Researcher: The target is a cupin type-2 domain-containing protein from Poribacteria bacterium.

Target sequence: MPIIHWRDAVTRPRGDDPDGFAKQFVNRDMGATKLQMHVSSISPGKRAHPPHKHVEEEIMYVLSGSGTMQIDEEFTEVGKDSATFLPSWVFHGIENTGDEMLTYMVILEPKREE

Starting antibody Fv, numbered sequentially along each chain: VH: EVQLQQSGPELVQPGASVKISCKTSGYNFTIYTMHWVKQSHGKSLEWIGGILVSINKPSYKQSFKDKATLTVDKSSSTAYMELNSLTSEDSAVYYCATDEFLYWGQGTLVTVSA VL: DILLTQSPAILSVSPGERVSFSCRASQSVSDDLHWFQQRINGSPRLLIEYASTLQSGIPSRFSGSGSGTDFTLTINSVESEDIADYYCQQLYRLPYTFGSGTKLEIK

Predicted structure:
């Protein structure tokens, strides 16, 4: 299973966003130990989840649409081909403040199993 | 629709073995780890172990290492857990779960009669 | 092993009240803390993943918060269908562990 096409990637629906979803490409249940990757798509005015923080370093890369990235108390507009690095424990979130779907890739350290 | 259908209840004598099945449908069985969870009557849930289906690699909580054996049959999309040397302490409901515990089987009651 | 301590063991509330469930980890689990509902005779049902992400099909009256060691599940207006046991689970480090649970009762 090292190659997964978009249409074959497992889709997780989002509870507050009937058109929103996450597509899982790399996670611990697929055997990953050093990386996790998924793609999220969220509707205007939505978030995949509330802003948060965690120990894992994270990259967000916007594939399409536009929105607002929060890093601590700073809010910055992001759009296609914006890349964000989130160091360990930095408070962060992304919201679709545009008028079309915001789709972005997330790469991070996986949650540990050992 | 993802479904995990477990085998039916078991009434067994002490010292015997039991093999519980978990037949899956609605997703690619080989992508995820299948997890197994024990719930004794009136008690919390306890993770037994998981098997990474793609490479047939089990891992176990230390206390279950000599109690449980996890296997899979990819051709039938079915996971198995065998419990050996049964005692009254093994009487419980056993669940299979996958996709980071999003999908659960209905549970299999095992009763070890004295 | 990472111990998850849930308190109280039983919550007894009236319909429409706000209720909070506590889960405390013996060491940091980052945000890798999940909440489950289990109704009588049912399988566990994932409500919240990664401390705060609400699952599809779960009513918006449910929410989760916290990171590190101290986590809270909240129902902002309890309904009779919410009668169940509630468990937290950490997936941060093997072996995965569950809390002892909190039973929600409706007066």
């Amino acid at each position: 299973m090292p190659i997964i096409h978009w249409r074959d990637a497992v889709t997780r629906p989002r509870g507050d966003d009937p058109d929103g979803f996450a597509k899982q490409f790399v996670n611990r249940d697929m055997g990953a130990t050093k990386l996790q990757m998924h793609v999220s798509s969220i509707s205007p005015g939505k978030r995949a989840h509330p802003p948060h923080k965690h120990v894992e370093e994270e990259i967000m890369y916007v594939l399409s649409g536009s929105g607002t990235m929060q890093i601590d108390e700073e809010f910055t507009e992001v759009g296609k081909d914006s890349a964000t690095f989130l160091p360990s424990w930095v408070f962060h979130g992304i919201e679709n403040t545009g008028d079309e779907m915001l789709t972005y890739m997330v790469i991070l350290e996986p949650k540990r199993e050992e | 629709e993802v479904q995990l259908q477990q085998s039916g209840p078991e009434l067994v004598q002490p010292g015997a073995s039991v093999k519980i099945s978990c037949k899956t449908s609605g997703y690619n069985f080989t992508i995820y780890t299948m997890h197994w969870v024990k719930q004794s009557h009136g008690k919390s849930l306890e993770w037994i172990g998981g098997i990474l289906v793609s490479i047939n690699k089990p891992s176990y909580k230390q206390s279950f290492k000599d109690k449980a054996t996890l296997t899979v049959d990819k051709s039938s999309s079915t996971a198995y857990m065998e419990l050996n040397s049964l005692t009254s302490e093994d009487s419980a409901v056993y669940y299979c779960a996958t996709d980071e515990f999003l999908y659960w089987g209905q549970g299999t009651l095992v009763t070890v009669s004295a | 092993d990472i111990l998850l301590t849930q308190s109280p063991a039983i919550l007894s509330v009236s319909p429409g009240e706000r209720v909070s469930f506590s889960c405390r980890a013996s060491q940091s689990v980052s945000d890798d803390l999940h909440w489950f509902q289990q109704r009588i005779n049912g399988s566990p049902r994932l409500l919240i993943e990664y401390a705060s992400t609400l699952q599809s099909g779960i009513p918006s009256r449910f929410s989760g918060s916290g990171s590190g060691t101290d986590f809270t599940l909240t129902i902002n207006s309890v309904e009779s269908e919410d009668i169940a046991d509630y468990y937290c689970q950490q997936l941060y480090r093997l072996p995965y562990t569950f809390g002892s649970g909190t039973k929600l009762e409706i007066k």

All structures and binding outcomes here come from computation, and none is a measurement.

Round 1 is light Leu94→Phe in CDR-L3, where the leucine rests against target Glu113. What happens?

Modeller: It is predicted to impair binding. The variant has no reliable placement on the target, so its contacts are unknown. A rigid aromatic ring may fit this spot less well than leucine. The starting design stays as the template.

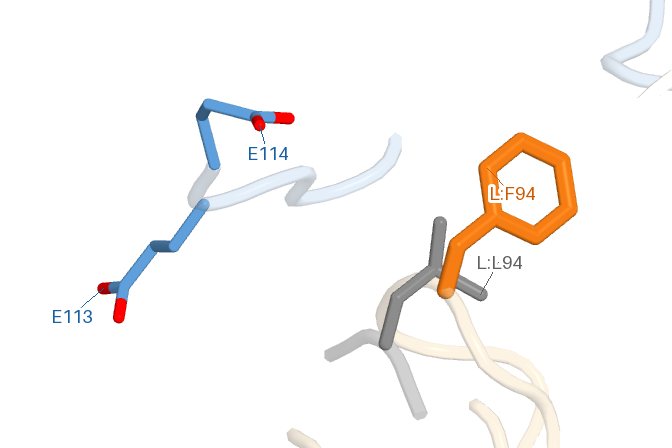
Light Leu94→Phe near target Glu113 and Glu114, with the old side chain gray, the new one orange and target residues blue. Here and below, any dashes link polar atoms that lie close in one sampled model; the description keeps to bonds found in a majority of the models.

Researcher: Round 2 is heavy Leu102→Phe/light Leu91→Lys. Heavy Leu102 grazes target Arg12, while light Leu91 lies against target Arg28 and hydrogen-bonds to it through the backbone.

Modeller: Predicted affinity is lower, and the binding geometry is uncertain. Lysine brings a positive charge toward an arginine, but the two mutations cannot be judged separately.

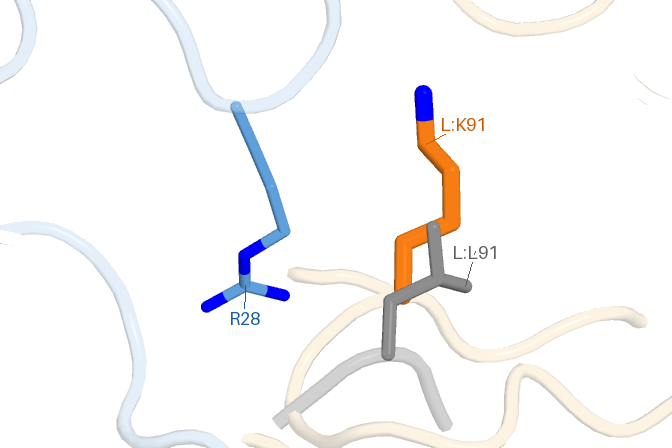
Light Leu91→Lys beside target Arg28.

Researcher: Round 3 is heavy Thr30→Ile/Tyr32→Phe/light Asp31→Gly. The threonine brushes target Met1, and the tyrosine contacts target Val10, Asp29 and Met30. The aspartate hydrogen-bonds to target His52, touches His54 and forms a salt bridge with Lys111, though it sits near Glu56's like charge.

Modeller: The set is computed to be unfavorable, with no dependable complex to inspect. Glycine cannot supply the aspartate's polar side-chain bonds, which is one possible cost.

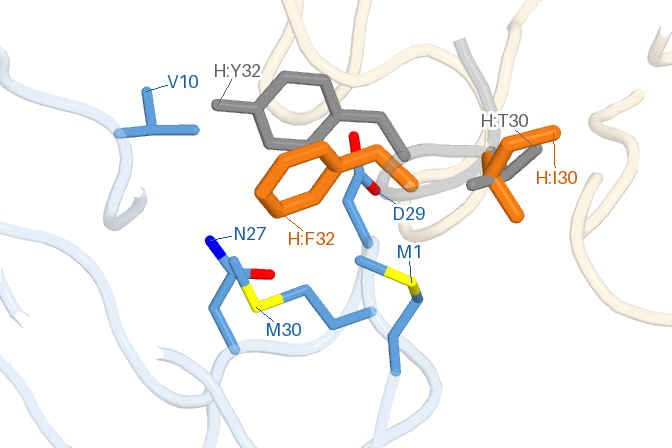
Heavy Thr30→Ile/Tyr32→Phe overlaid on the template's pose, near target Met1, Val10, Asp29 and Met30.

Researcher: Round 4 is light Ser28→Leu/Asp31→Ile/Glu49→Arg. Ser28 skims target Trp89, Asp31 pairs with target Lys111, and framework Glu49 forms salt bridges with target Arg12 and Arg14.

Modeller: This is predicted to be damaging. The docking is unresolved, but putting arginine opposite target arginines plausibly turns attraction into repulsion.

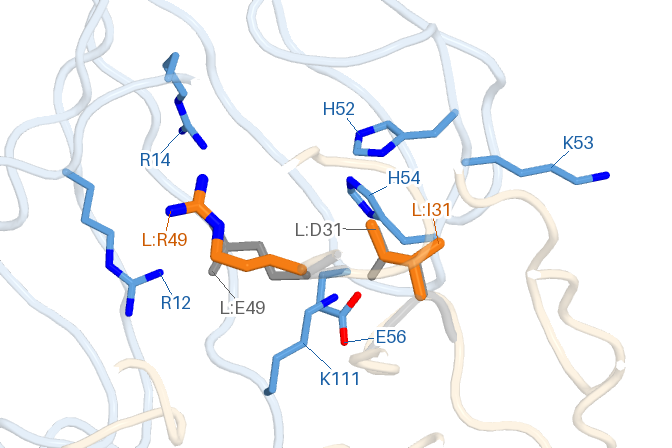
Light Asp31→Ile/Glu49→Arg overlaid on the template's pose, with target Arg12, Arg14, His52 and Lys111.

Researcher: What about round 5, heavy Thr33→Pro/light Ser28→Tyr/Arg93→Leu? The threonine hydrogen-bonds to the backbone of target Asp29, partly through its own backbone. The serine and arginine only graze target Trp89 and Arg112, respectively.

Modeller: It is predicted to diminish binding, and no clear arrangement emerges. Proline has neither a backbone NH nor a hydroxyl, so it could disrupt the hold on target Asp29.

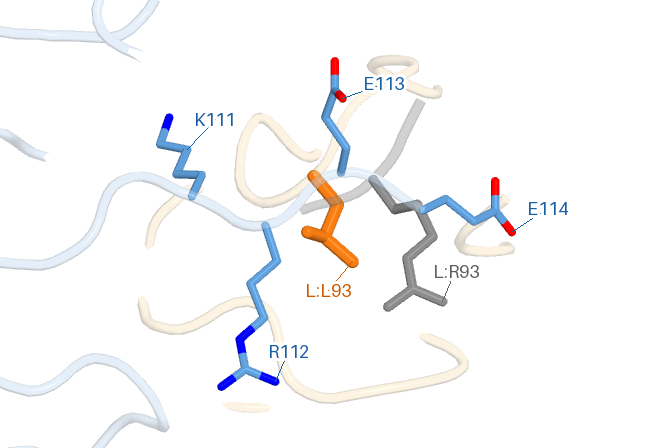
Light Arg93→Leu near target Arg112, Glu113 and Glu114.

Researcher: Round 6 is heavy Glu100→Asp/light Ser28→Ala/Ser30→Lys. Heavy Glu100 makes a salt bridge with target Arg28 and a backbone hydrogen bond to Asp29. Light Ser28 is at the edge of target Trp89, and light Ser30 hydrogen-bonds to target Glu56 and the Val55 backbone.

Modeller: Predicted affinity is lower, without a trustworthy structure. Aspartate may fall short of the arginine, or lysine may be too long for the serine's niche.

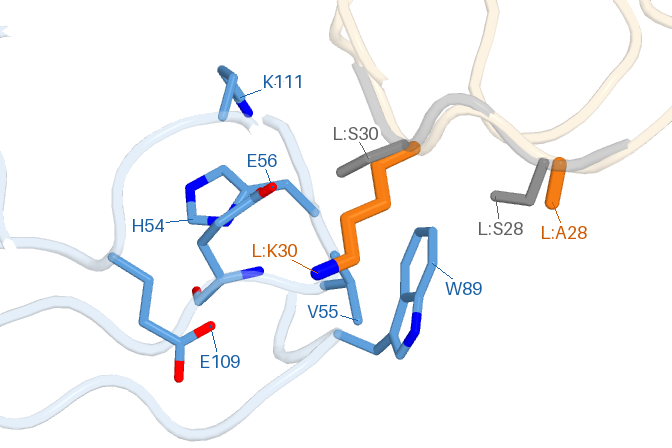
Light Ser28→Ala/Ser30→Lys overlaid on the template's pose, near target Val55, Glu56 and Trp89.

Researcher: Round 7 is heavy Tyr32→Arg/Leu52→Glu/light Leu54→Phe. The tyrosine covers target Val10, Asp29 and Met30, heavy Leu52 meets target Met30 and Gly31, and light Leu54 brushes target Gly15.

Modeller: These are computed to be unfavorable, and the binder's position is in doubt. Charged side chains probably suit the greasy surface around target Met30 poorly.

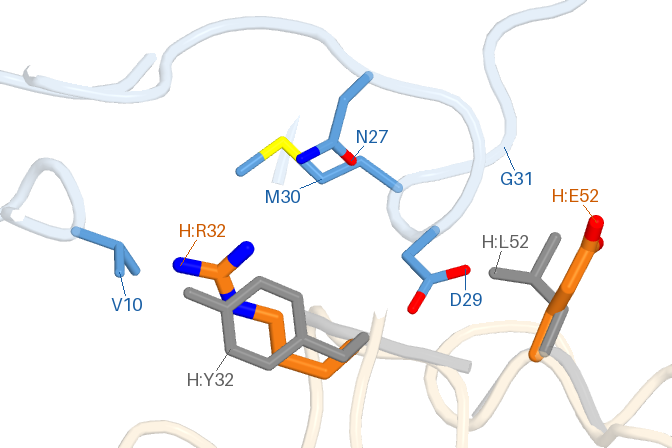
Heavy Tyr32→Arg/Leu52→Glu overlaid on the template's pose, with target Val10, Asp29, Met30 and Gly31.

Researcher: Round 8 is light Tyr50→Asp/Ser52→Trp/Leu94→Lys. Tyr50 hydrogen-bonds to target Arg28 and leans on Lys111, Ser52 touches target Pro50, and Leu94 touches target Glu113.

Modeller: The trio is predicted to impair binding. The new contacts cannot be read reliably. The charges look complementary, but that may not offset losing the tyrosine ring or crowding in a tryptophan.

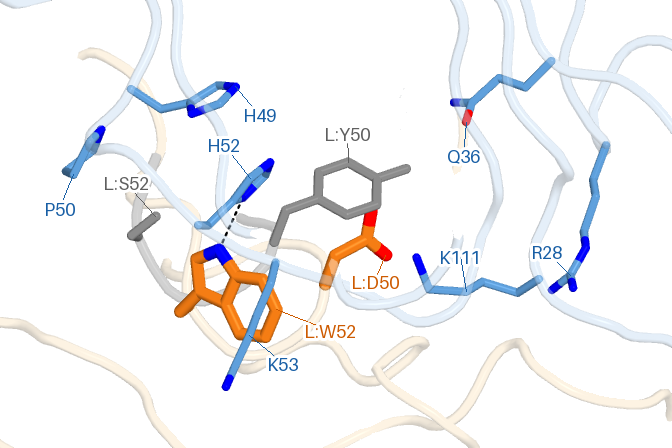
Light Tyr50→Asp/Ser52→Trp near target Arg28, Pro50 and Lys111.

Researcher: Round 9 is light Ser30→Arg/Arg93→Gln/Leu94→Tyr. The serine bonds to target Val55 and Glu56, the arginine skims target Arg112, and the leucine meets target Glu113.

Modeller: Predicted affinity is lower, with the geometry unsettled. Either a long residue at light position 30 or a ring at light position 94 could be responsible, echoing rounds 6 and 1.

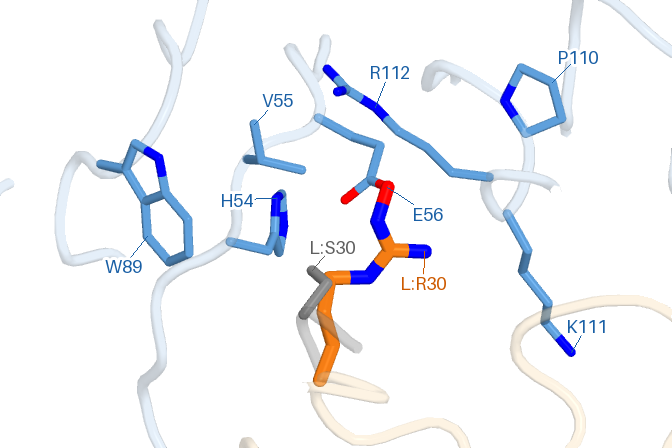
Light Ser30→Arg near target Val55, Glu56 and Lys111.

Researcher: How does round 10, heavy His35→Tyr/light Asp32→Thr, fare? The histidine hydrogen-bonds to target Asp29. The aspartate forms a salt bridge with target Arg28 and contacts Lys111.

Modeller: It is predicted to be damaging and yields no convincing complex. Threonine removes a negative charge between basic target residues, while tyrosine may be too long to reproduce the histidine's bond.

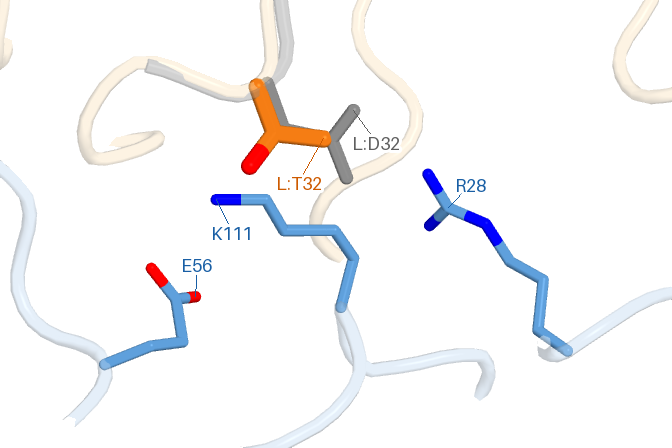
Light Asp32→Thr overlaid on the template's pose, with target Arg28, Glu56 and Lys111.

Researcher: Round 11 is heavy Leu52→Met/light Asp31→Glu. The leucine sits against target Met30 and Gly31, and the aspartate engages target His52, His54 and Lys111.

Modeller: The pair is predicted to diminish binding, again without a reliable placement. Both swaps preserve the chemistry, so shape or reach may matter. The starting design is still the template.

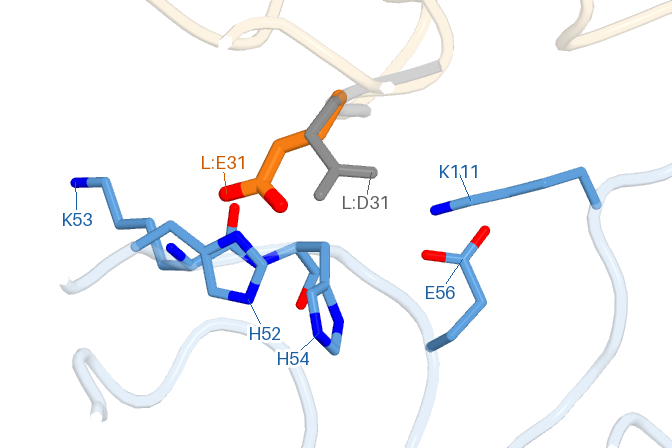
Light Asp31→Glu overlaid on the template's pose, near target His52, His54, Glu56 and Lys111.

Researcher: Round 12 is heavy Tyr103→Thr/light Arg93→Gln. The tyrosine has no consistent target contact, and the arginine only grazes target Arg112.

Modeller: This is predicted to boost binding greatly, and it becomes the template. Light Gln93 settles against target Glu114 and light Tyr92 gains target Val55, while light Leu94 loses target Glu113. Removing a positive charge near target Arg112 may help, although the same glutamine was in round 9's unfavorable set. Heavy Thr103 makes no lasting contact, so any contribution from it is unexplained.

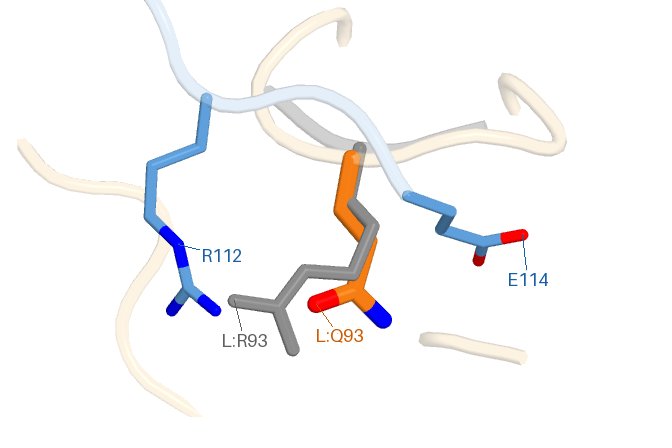
Light Arg93→Gln with target Arg112 and Glu114.

Researcher: Round 13 is light Leu54→Ala, in CDR-L2, where the leucine brushes target Gly15.

Modeller: It is predicted to be tolerated, with essentially no change. Alanine grazes the same glycine, and light Tyr92 loses its contact with target Val55. The leucine side chain seems to contribute little, but the template keeps it.

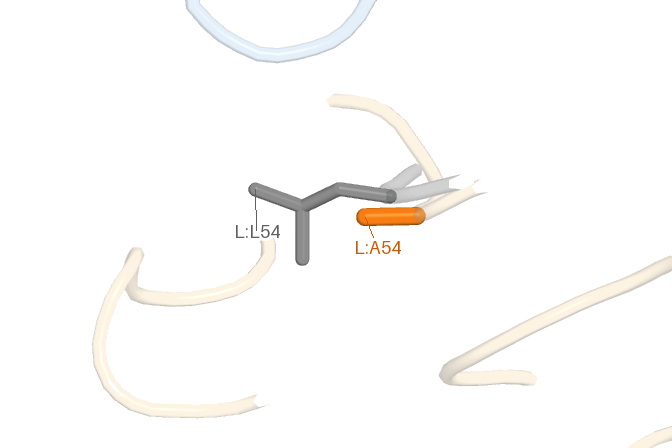
Light Leu54→Ala, with no target residue close enough to be drawn.

Researcher: Round 14 is heavy Asp99→Ile/Leu102→Phe/light Leu91→Lys. The aspartate has a salt bridge to target Arg12 and backbone hydrogen bonds to Arg12 and Asp29. Heavy Leu102 skims target Arg12, and light Leu91 contacts target Arg28.

Modeller: The combination is predicted to be advantageous and is the new template. Heavy Ile99 meets target Val10, heavy Phe102 lies against target Arg12, and light Lys91 keeps the backbone bond to target Arg28. Heavy Glu100 switches its salt bridge from target Arg28 to Arg12, and light Asp32 also loses its bridge to Arg28. Heavy Tyr32 leaves target Asp29 and hydrogen-bonds to the Val10 backbone, while heavy Ile31 gains target Asp8.

Researcher: How does that square with round 2?

Modeller: The same phenylalanine and lysine now have different neighbors, including heavy Ile99 and the round 12 mutations. Added nonpolar contact may pay off because heavy Glu100 takes over the pairing with target Arg12, but no mutation is isolated.

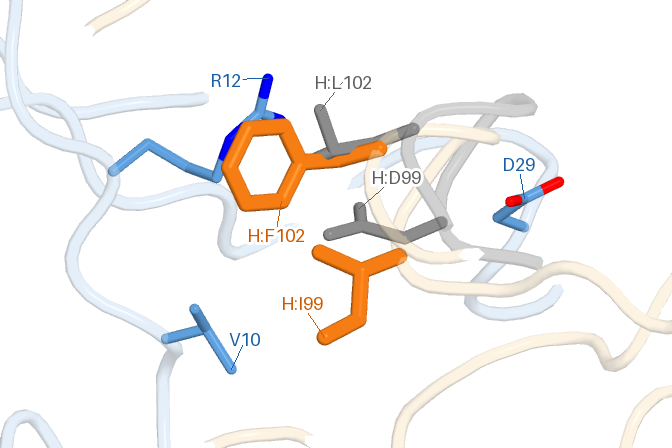
Heavy Asp99→Ile/Leu102→Phe with target Val10, Arg12 and Asp29.

Researcher: Round 15 is heavy Phe102→Trp, in CDR-H3, where the ring lies against target Arg12.

Modeller: It is predicted to improve binding and is carried forward. Tryptophan keeps target Arg12 and also reaches Val10 and Pro13. The broader ring probably covers more of this loop, and its electron-rich face suits an arginine neighbor.

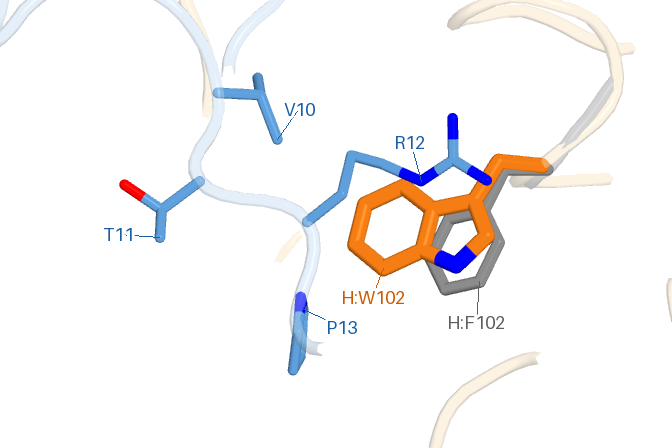
Heavy Phe102→Trp with target Val10, Thr11, Arg12 and Pro13.

Researcher: Round 16 is light Leu94→His/Tyr96→Glu. In the current template, Leu94 contacts target Arg28 and Glu113, and Tyr96 lies along target Arg28 and hydrogen-bonds to it.

Modeller: Predicted affinity is much lower, so the template stands. Light His94 keeps target Arg28 but trades Glu113 for Glu114, and light Glu96 hardly reaches Arg28. Light Tyr92 shifts from target Val55 to Lys111. An opposite charge apparently cannot replace a well-placed tyrosine, though the histidine may share the cost.

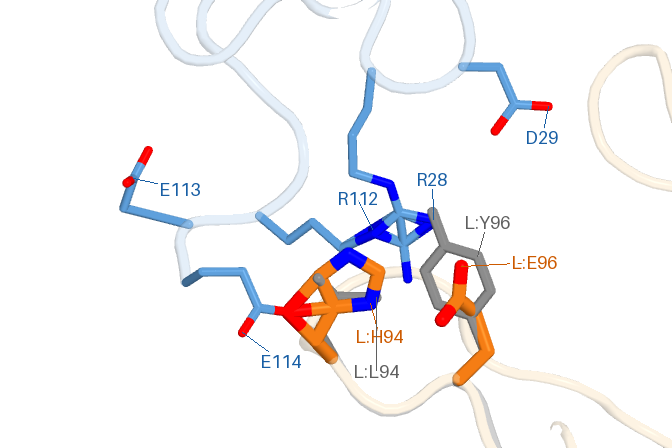
Light Leu94→His/Tyr96→Glu with target Arg28, Glu113 and Glu114.

Researcher: Round 17 is heavy Thr30→Glu/Tyr32→Ser. The threonine grazes target Met1, while the tyrosine contacts target Val10 and Met30 and hydrogen-bonds to the Val10 backbone.

Modeller: This is computed to be unfavorable and is not kept. Heavy Glu30 finds no steady partner, heavy Ser32 only brushes target Asp29, and heavy Ile31 loses target Asp8 and Met30. Light Asp32 regains its salt bridge to target Arg28, but such gains seem insufficient once the ring supporting CDR-H1's contacts is gone.

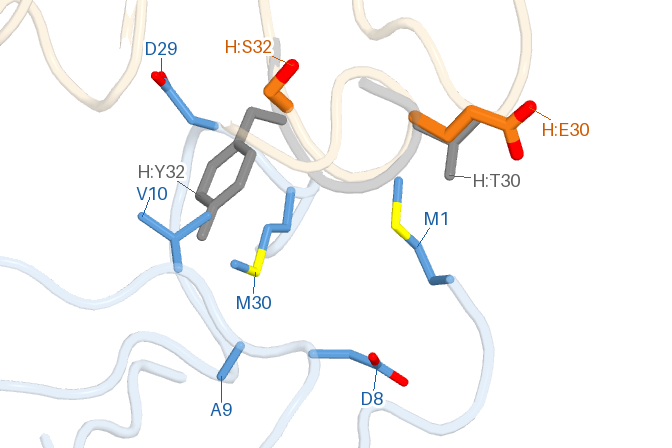
Heavy Thr30→Glu/Tyr32→Ser near target Met1, Val10, Asp29 and Met30.

Researcher: Round 18 is light Asp32→Phe. That aspartate now forms a salt bridge with target Lys111.

Modeller: It is predicted to be severely damaging. The ring touches target Gln36, Pro110 and Arg112, and light Tyr92 gains a bond to the target Lys111 backbone. But the salt bridge disappears, light Ser30 loses target Val55, and light Lys91 loses its bond to target Arg28. The bulky ring probably displaces its neighbors as well as removing a useful charge.

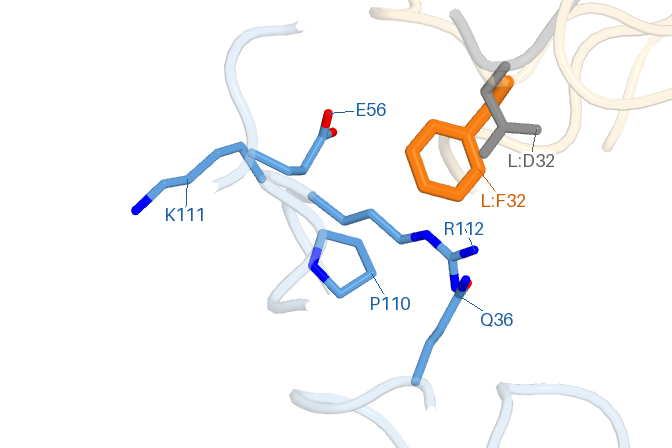
Light Asp32→Phe with target Gln36, Pro110, Lys111 and Arg112.

Researcher: Which design is best overall?

Modeller: The round 15 template, carrying heavy Asp99→Ile/Leu102→Trp/Tyr103→Thr/light Leu91→Lys/Arg93→Gln. Its predicted affinity is far higher than the start's, and its interface is modelled with confidence.

Final sequence: VH: EVQLQQSGPELVQPGASVKISCKTSGYNFTIYTMHWVKQSHGKSLEWIGGILVSINKPSYKQSFKDKATLTVDKSSSTAYMELNSLTSEDSAVYYCATIEFWTWGQGTLVTVSA VL: DILLTQSPAILSVSPGERVSFSCRASQSVSDDLHWFQQRINGSPRLLIEYASTLQSGIPSRFSGSGSGTDFTLTINSVESEDIADYYCQQKYQLPYTFGSGTKLEIK

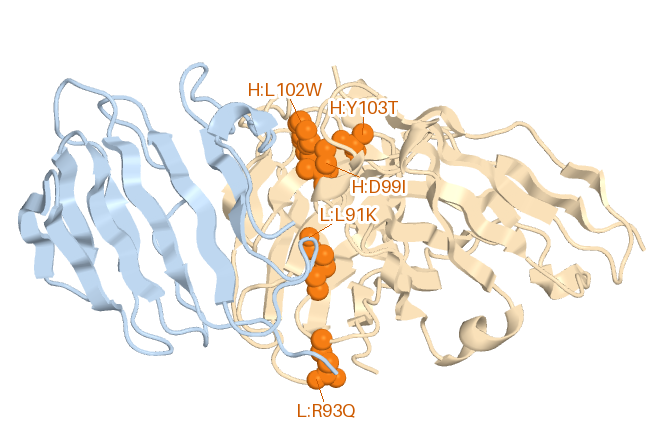
The final complex, with the target pale blue, the binder pale orange and side chains that differ from the start as orange spheres.

Researcher: What does this target want from a binder?

Modeller: The predictions favor aromatic and nonpolar cover over target Val10, Arg12, Pro13 and Met30, supplied by heavy Ile31, Tyr32, Leu52, Ile99 and Trp102. Target Asp29 takes hydrogen bonds from heavy Thr33 and His35. Acids at heavy 100 and light 49 pair with target Arg12, and light Tyr96 holds target Arg28 with both ring and hydroxyl.

On the light chain, they also favor a small hydroxyl at 30 for target Val55 and Glu56, and aspartate at 32 for target Lys111. Light Tyr92, neutral Gln93 and Leu94 line target Arg112 to Glu114.

They argue against aromatic bulk at light 32 or 94. More tentatively, since those mutations come in groups, they disfavor shrinking heavy Tyr32 or light Tyr96, lengthening light Ser30, replacing light Asp31, or reversing the charge of light Glu49.